# Editing a nanobody against *Edwardsiella tarda* sialate O-acetylesterase

An alanine-rich helix offers a binder few deep pockets and few partners for hydrogen bonds. The site considered here, on sialate O-acetylesterase from *Edwardsiella tarda*, was such a surface, with a histidine at one end and arginines around its edges. The chemical problem was to cover a shallow, nonpolar face while accommodating the charges beside it.

Target sequence: MPCARGGSAFTQETWGLSSRTRCDGGRLSLGVATPLYQDLRDRTRAALRHNPDNRLLAVIWMQGEFDLTTAEYAHQPALFQAMVARFRADMADMAPQMAGGRADRVPWICGDTCAYWQTTYPRQYATIYGAYRHCPLPALHFVPLMYDAQGMATPSNAPADDPDNPAMHYYGAASRDASNWTTALRAAHFSAPARRSLIPERLVAAILRHAQLPAETTSG

Starting nanobody: QVQLVESGGGLVQAGGSLRLSCAASGFTQDKNIIWWYRQAPGKEREWVAAIDIEFGLTWYADSVKGRFTISRDNAKNTVYLQMNSLKPEDTAVYYCNVAAADEDDELYFYWGQGTQVTVSA

Folding the sequences together gives this model.
């Protein structure tokens, strides 16, 4: 498999330049060896240690879009599910602070993406988001976000201007320079109104439906 | 050095079975995932199955569920793909691959050379 240069389709480690030397190697944005996983694990543990009354209620997972663009997209479901299993193993010693009293009972709430990604990468979407939808791991739940209650596509950033704030471009003022190639055809992010309404409403409903609290002692 | 060598391909009649092997070396992690892919002439590479070494999790593409089984031999550092009820559309070169860190702790995908499976009608 040839190496992809400059693409968003794989994780590039620019430090040391060694990441560009393996033509048969590819990388995704996740996996247990990545700095992103280690940061997730370590920050979660730090938050729980900070106060023994803190509880991990749920994990909200809103990732997958860049992996759709890589030739190695089909690796993503196994990397994701192995990461979930590793996270649960890495939290097992903190079971009293896990919702439901066990790390494998803490729900992972995997959110859908907007219609742009399904339209642009339909087979890749079916693979990655289909695996979220049909994941065999316990306590993992998919939240549909692509369509509203009327069956219309949930609004996403269509043209460079946000319709709720016509003075703002897609990536804000700092991203509107000549190198910003965002166009009306690349409505790749849920709109600000959707992020204030349908998205959090459905994610919170899923959290409330699936989260459990650990048992509390009755003595003081 | 990470190396993967596939074997076990061949010619088989529809309805038959083959067992592919992926012999892996050069990585010391018990936390690896091994994938099987296939590529038929004129088609894009297609994912087939995967196994997580640490947790024993397995994954299958819809087109092969119920017919293919991925497994491992703990003693031989080898992953197997048992292919039953083979169909002509299973004809392809089959590749295994792994995500493994190199000496600089950089994660790469490494691929084997492939083994040909031909299923005759």

All structures and outcomes here were computed, and none was measured in a laboratory. Residues are numbered sequentially along each chain, not by an antibody scheme. Each variant was made from the best design so far, the incumbent, and compared with it.

## D52I

Binder D52, in CDR2, only grazed target A82. Replacing it with isoleucine was predicted to make the nanobody bind far worse, and the incumbent stayed. The variant could not be placed reliably on the target. So slight a contact does not explain the loss, though an acidic side chain here may have supported the loop's shape.

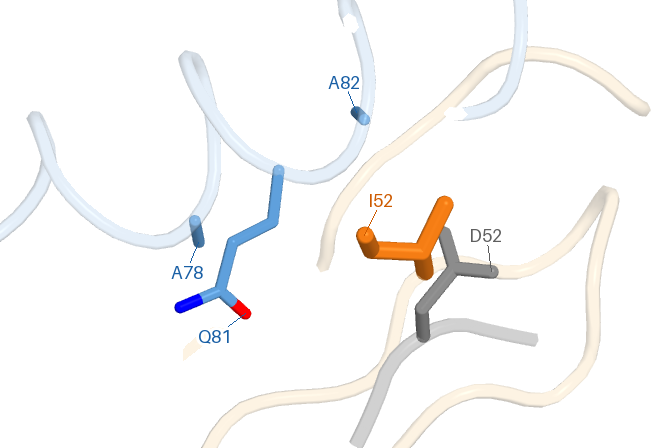
D52I near target A78, Q81 and A82, with the old side chain gray, the new one orange and target residues blue. The close-ups each come from a single predicted structure, whose polar contacts are dashed; the description keeps to bonds found in a majority of the models.

## L57Q

Binder L57, also in CDR2, lay against target L137. The L57Q variant showed greatly reduced predicted binding and was dropped. No dependable arrangement of the complex emerged. Glutamine's polar amide was probably a poor substitute in a contact between leucines.

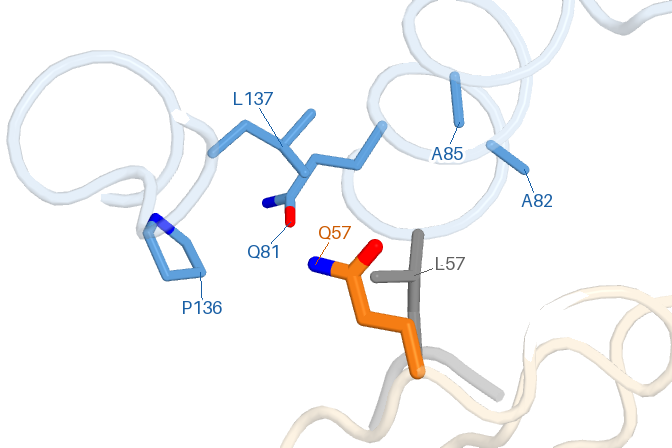
L57Q, with the variant laid onto the earlier design's pose, near target Q81, A82, A85, P136 and L137.

## I33W and Y108E

Binder I33, in CDR1, covered target A78, L79 and A82, while Y108, in CDR3, rested on target R22. Together, I33W and Y108E were predicted to strongly disfavor complex formation, and the pair was discarded. The variant had no trustworthy pose. Tryptophan may have been too bulky against the helix, but this variant alone could not assign blame to either edit.

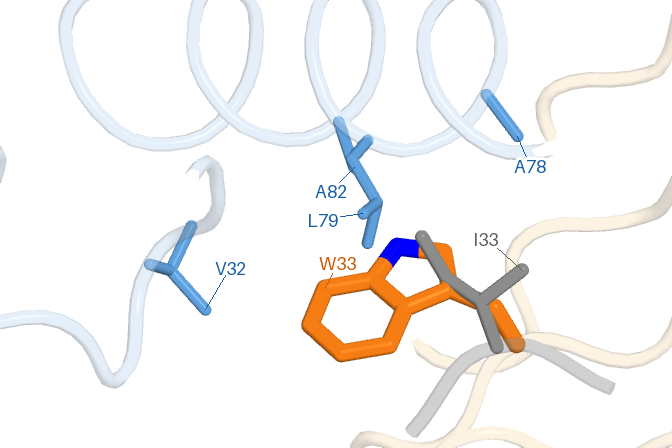
I33W near target V32, A78, L79 and A82.

## K31R and T58I

Binder K31, in CDR1, held its positive charge near target R86, and T58, in CDR2, made no lasting contact. K31R and T58I together made the nanobody a better predicted binder, and this variant became the incumbent.

The pose shifted. R31 brushed target V32, and I58 still had no regular partner. Relief of repulsion from R86 may have helped, but arginine is also positive, and neither edit was tried alone.

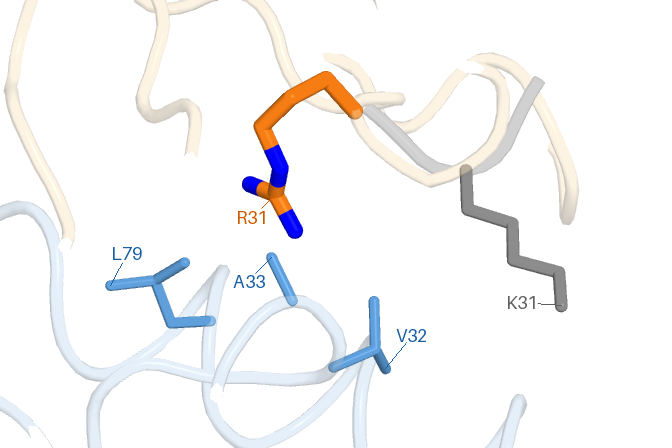
K31R, with the old binder laid onto the new pose, near target V32, A33 and L79.

## W35Y

Framework-adjacent W35, at the end of the binder's CDR1, spread across target H75, A78 and L79. The W35Y variant showed much weaker predicted binding and was not kept. In a shifted pose, tyrosine still met H75 and A78 and formed a hydrogen bond to the H75 backbone, but no longer reached L79. The new bond apparently could not replace the coverage of tryptophan's broader ring system.

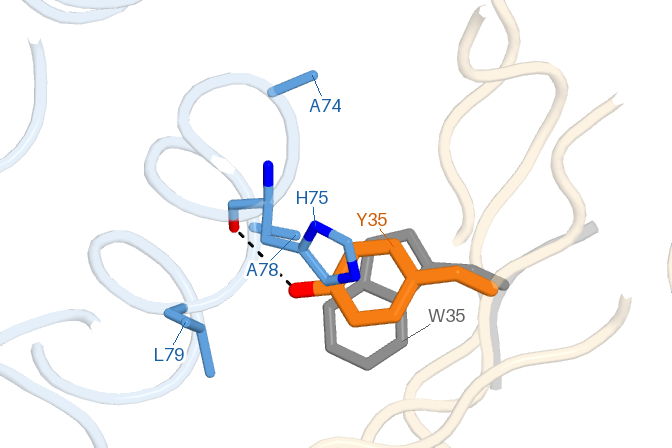
W35Y near target A74, H75, A78 and L79.

## Y108E

In the incumbent, binder Y108 leaned against target R20 and R22. Made alone, Y108E was predicted to favor complex formation, and it was carried forward. The glutamate formed a salt bridge with target R27, suggesting that a negative charge suited this arginine-rich loop better than an aromatic ring. The result also cast suspicion on I33W in the earlier pair, although the background had since changed.

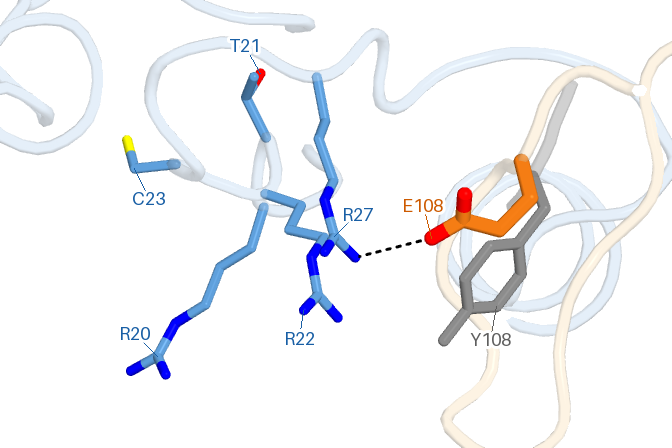
Y108E near target R20, T21, R22, C23 and R27.

## E106D

Binder E106, in CDR3, formed a salt bridge with target R22 and lay along R27, but also sat near the like charge of target D24. Shortening it to aspartate left predicted binding about the same, so E106 stayed. D106 had no consistent contact with the target. Giving up both an attraction and a repulsion may have roughly balanced out.

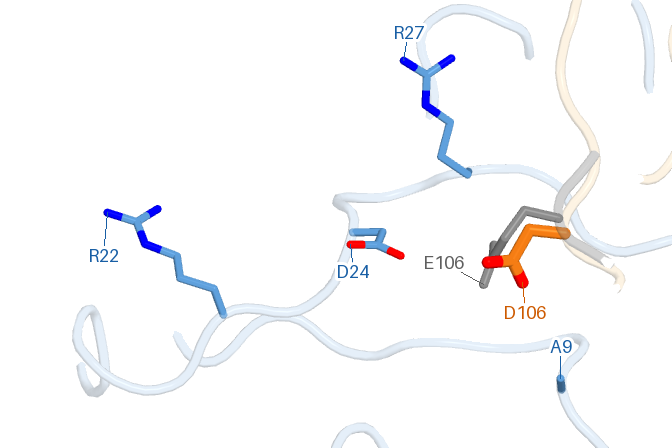
E106D near target A9, R22, D24 and R27.

## D105G

Binder D105, in CDR3, pressed against target P35. The D105G variant showed improved predicted binding and became the incumbent. Glycine only skimmed target T34 and P35, so added contact was an unlikely explanation. The edit may have spared a carboxylate the cost of shedding water beside proline, or let the loop bend more comfortably.

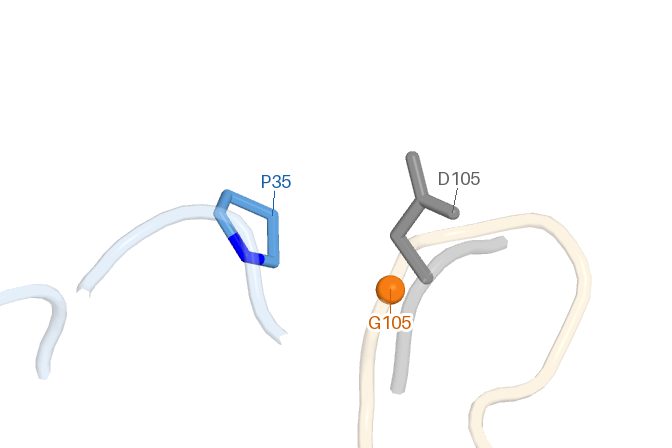
D105G beside target P35.

## D30E

Binder D30, in CDR1, rested on target A33. D30E was predicted to leave complex formation essentially unaffected and was not adopted. The longer side chain lost regular contact with the target, while binder E54 gained packing against target R86. The A33 contact appeared either dispensable or easily offset.

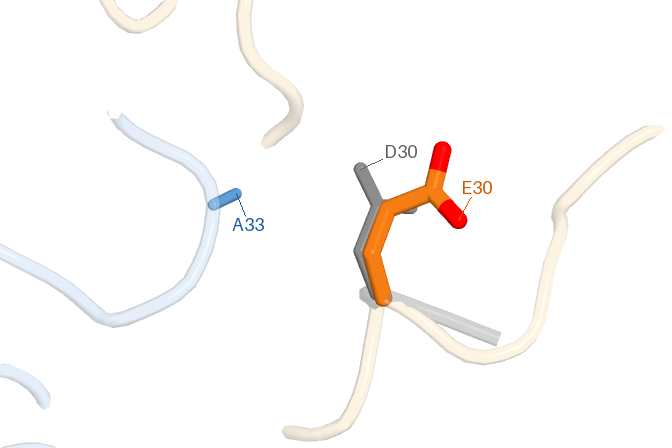
D30E beside target A33.

## F55D

Binder F55, in CDR2, lay across target A85, R86 and A89. Aspartate here made the nanobody a far worse predicted binder, and F55 was retained. The variant found no reliable position on the target. Although aspartate could in principle pair with R86, it probably lacked the flat, nonpolar surface needed to cover the alanines.

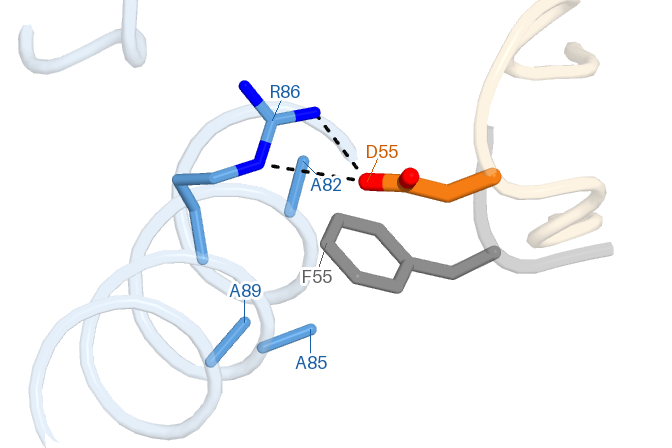
F55D near target A82, A85, R86 and A89.

## D30E and D52E

Binder D30 touched target A33, and D52 was just within reach of target A82. The variant with both lengthened to glutamate showed about the same predicted binding, leaving the incumbent in place. E30 again lost A33, E52 still grazed A82, and binder E106 no longer sat near target D24. Keeping both negative charges probably made this a mild change.

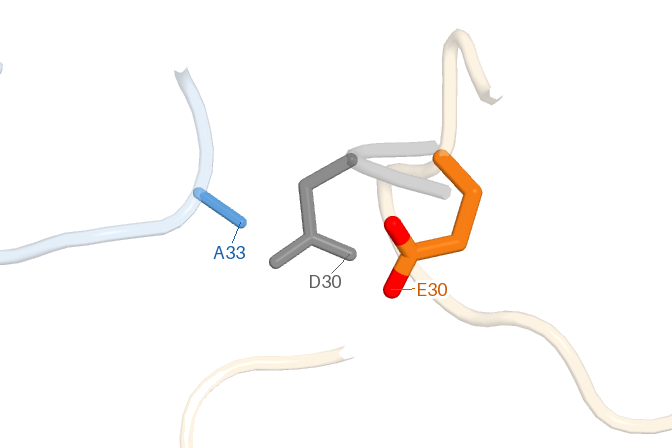
D30E, from the paired variant, beside target A33.

## D104W

Binder D104, in CDR3, had no persistent partner on the target. D104W was predicted to have little effect on complex formation and was set aside. Tryptophan found no partner either, though binder E106 again left the vicinity of target D24. A large side chain seemingly added little without a surface to settle against.

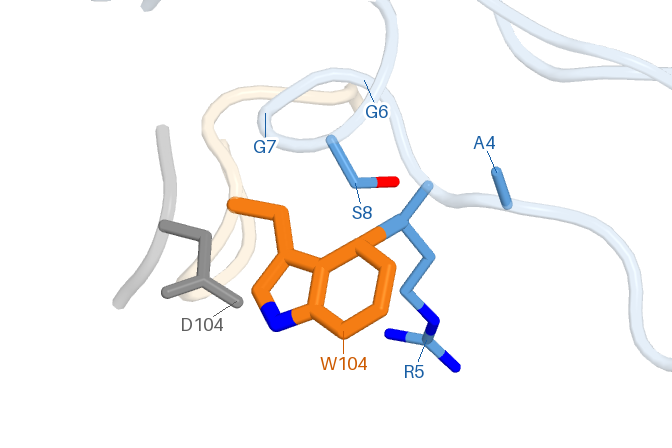
D104W, with the old binder laid onto the new pose, near target A4, R5, G6, G7 and S8.

## F55W

The ring of binder F55 still covered target A85, R86 and A89. Enlarging it to tryptophan was predicted to make the nanobody bind worse, so the incumbent stood. W55 kept those contacts and reached target A82, and binder L57 gained contact with target L137. These gains do not explain the decline. Taken with F55D, it suggested that phenylalanine's particular size and shape suited this patch.

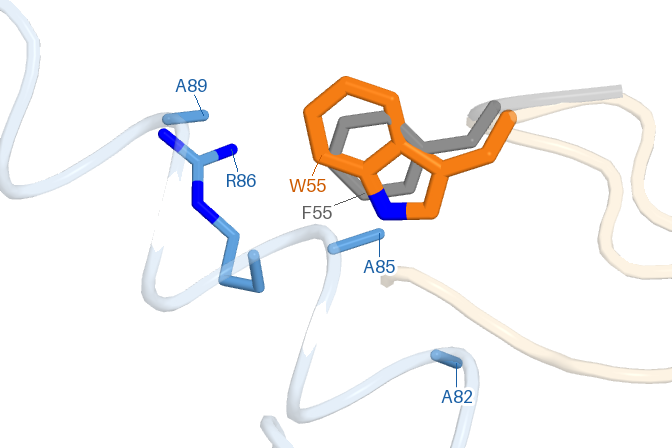
F55W near target A82, A85, R86 and A89.

## I33L

Binder I33 sat on target A78, L79 and A82. The I33L variant showed essentially unchanged predicted binding and was not carried forward. Leucine covered the same residues, as might be expected of an equally large aliphatic side chain. Elsewhere, binder E108 lost its salt bridge to target R27 and E106 escaped the repulsion of target D24, changes that may have offset each other.

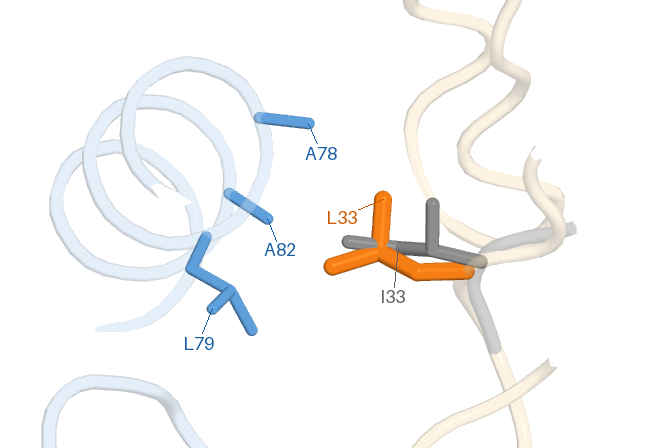
I33L near target A78, L79 and A82.

## D52E

Binder D52 made only glancing contact with target A82. On its own, D52E was predicted to leave complex formation about as favorable as before, and D52 stayed. Glutamate made the same faint contact. Set against D52I, this suggested that charge or polarity mattered more here than length.

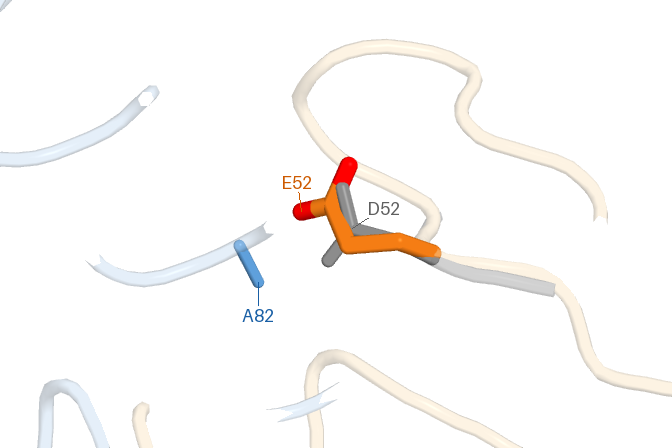
D52E beside target A82.

## F109L

Binder F109, in CDR3, nestled against target L28, E72 and H75. F109L made the nanobody a worse predicted binder and was rejected. Leucine kept E72 and H75 but lost L28. Binder L107 also lost target L28, binder D30 lost target A33, and binder R31 came near the like charge of target R86. The aromatic ring may have helped seat the binder by spanning target loop and helix.

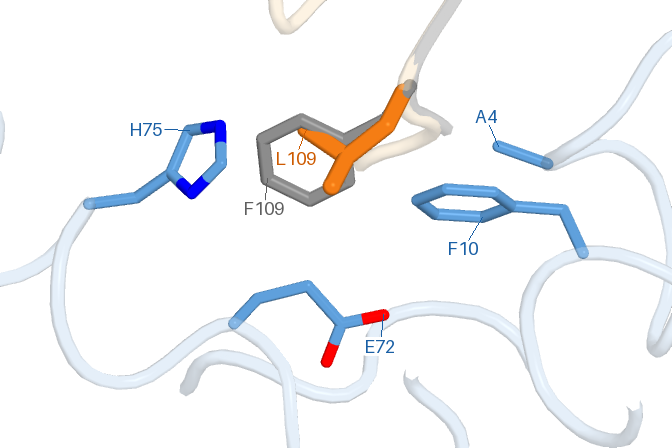
F109L, with the old binder laid onto the new pose, near target A4, F10, E72 and H75.

## The final design

The best design overall carried K31R, T58I, D105G and Y108E. It was predicted to bind far better than the starting nanobody, with a confidently modelled interface.

Final nanobody: QVQLVESGGGLVQAGGSLRLSCAASGFTQDRNIIWWYRQAPGKEREWVAAIDIEFGLIWYADSVKGRFTISRDNAKNTVYLQMNSLKPEDTAVYYCNVAAADEDGELEFYWGQGTQVTVSA

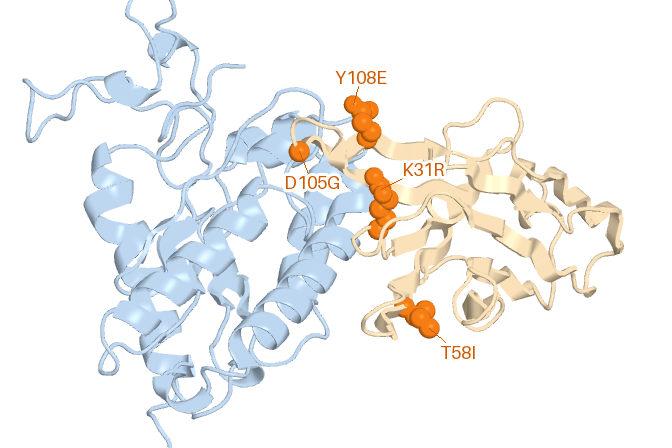
The final complex, with the target pale blue, the binder pale orange and side chains that differ from the start as orange spheres.

## What this target wants

The predictions favored close-fitting, nonpolar cover for the target helix from H75 to A89. On the binder, that meant isoleucine or leucine at 33, tryptophan at 35, and phenylalanine at 55 and 109, with leucine preferred to glutamine at 57. Binder Y37 and N97 formed hydrogen bonds to target H75, W59 formed one to target Q81, and L107 and W111 added packing, though none of these was varied.

Around the rim, the predictions favored acidic partners for the target's arginines. Binder E108 and D102 paired with target R27, E54 with R86, and E44 with R123, but only position 108 was tested. Glycine was preferred to aspartate at binder position 105, and either acid served at 52. The edits tried at 30, 104 and 106 made little difference, while R31 and I58 were supported only as a pair.

The changes to avoid, by these predictions, were isoleucine at 52, polar replacements at 55 and 57, smaller side chains at 35 and 109, and extra bulk at 55 and possibly 33. A new hydrogen bond or a wider contact did not by itself make a better design.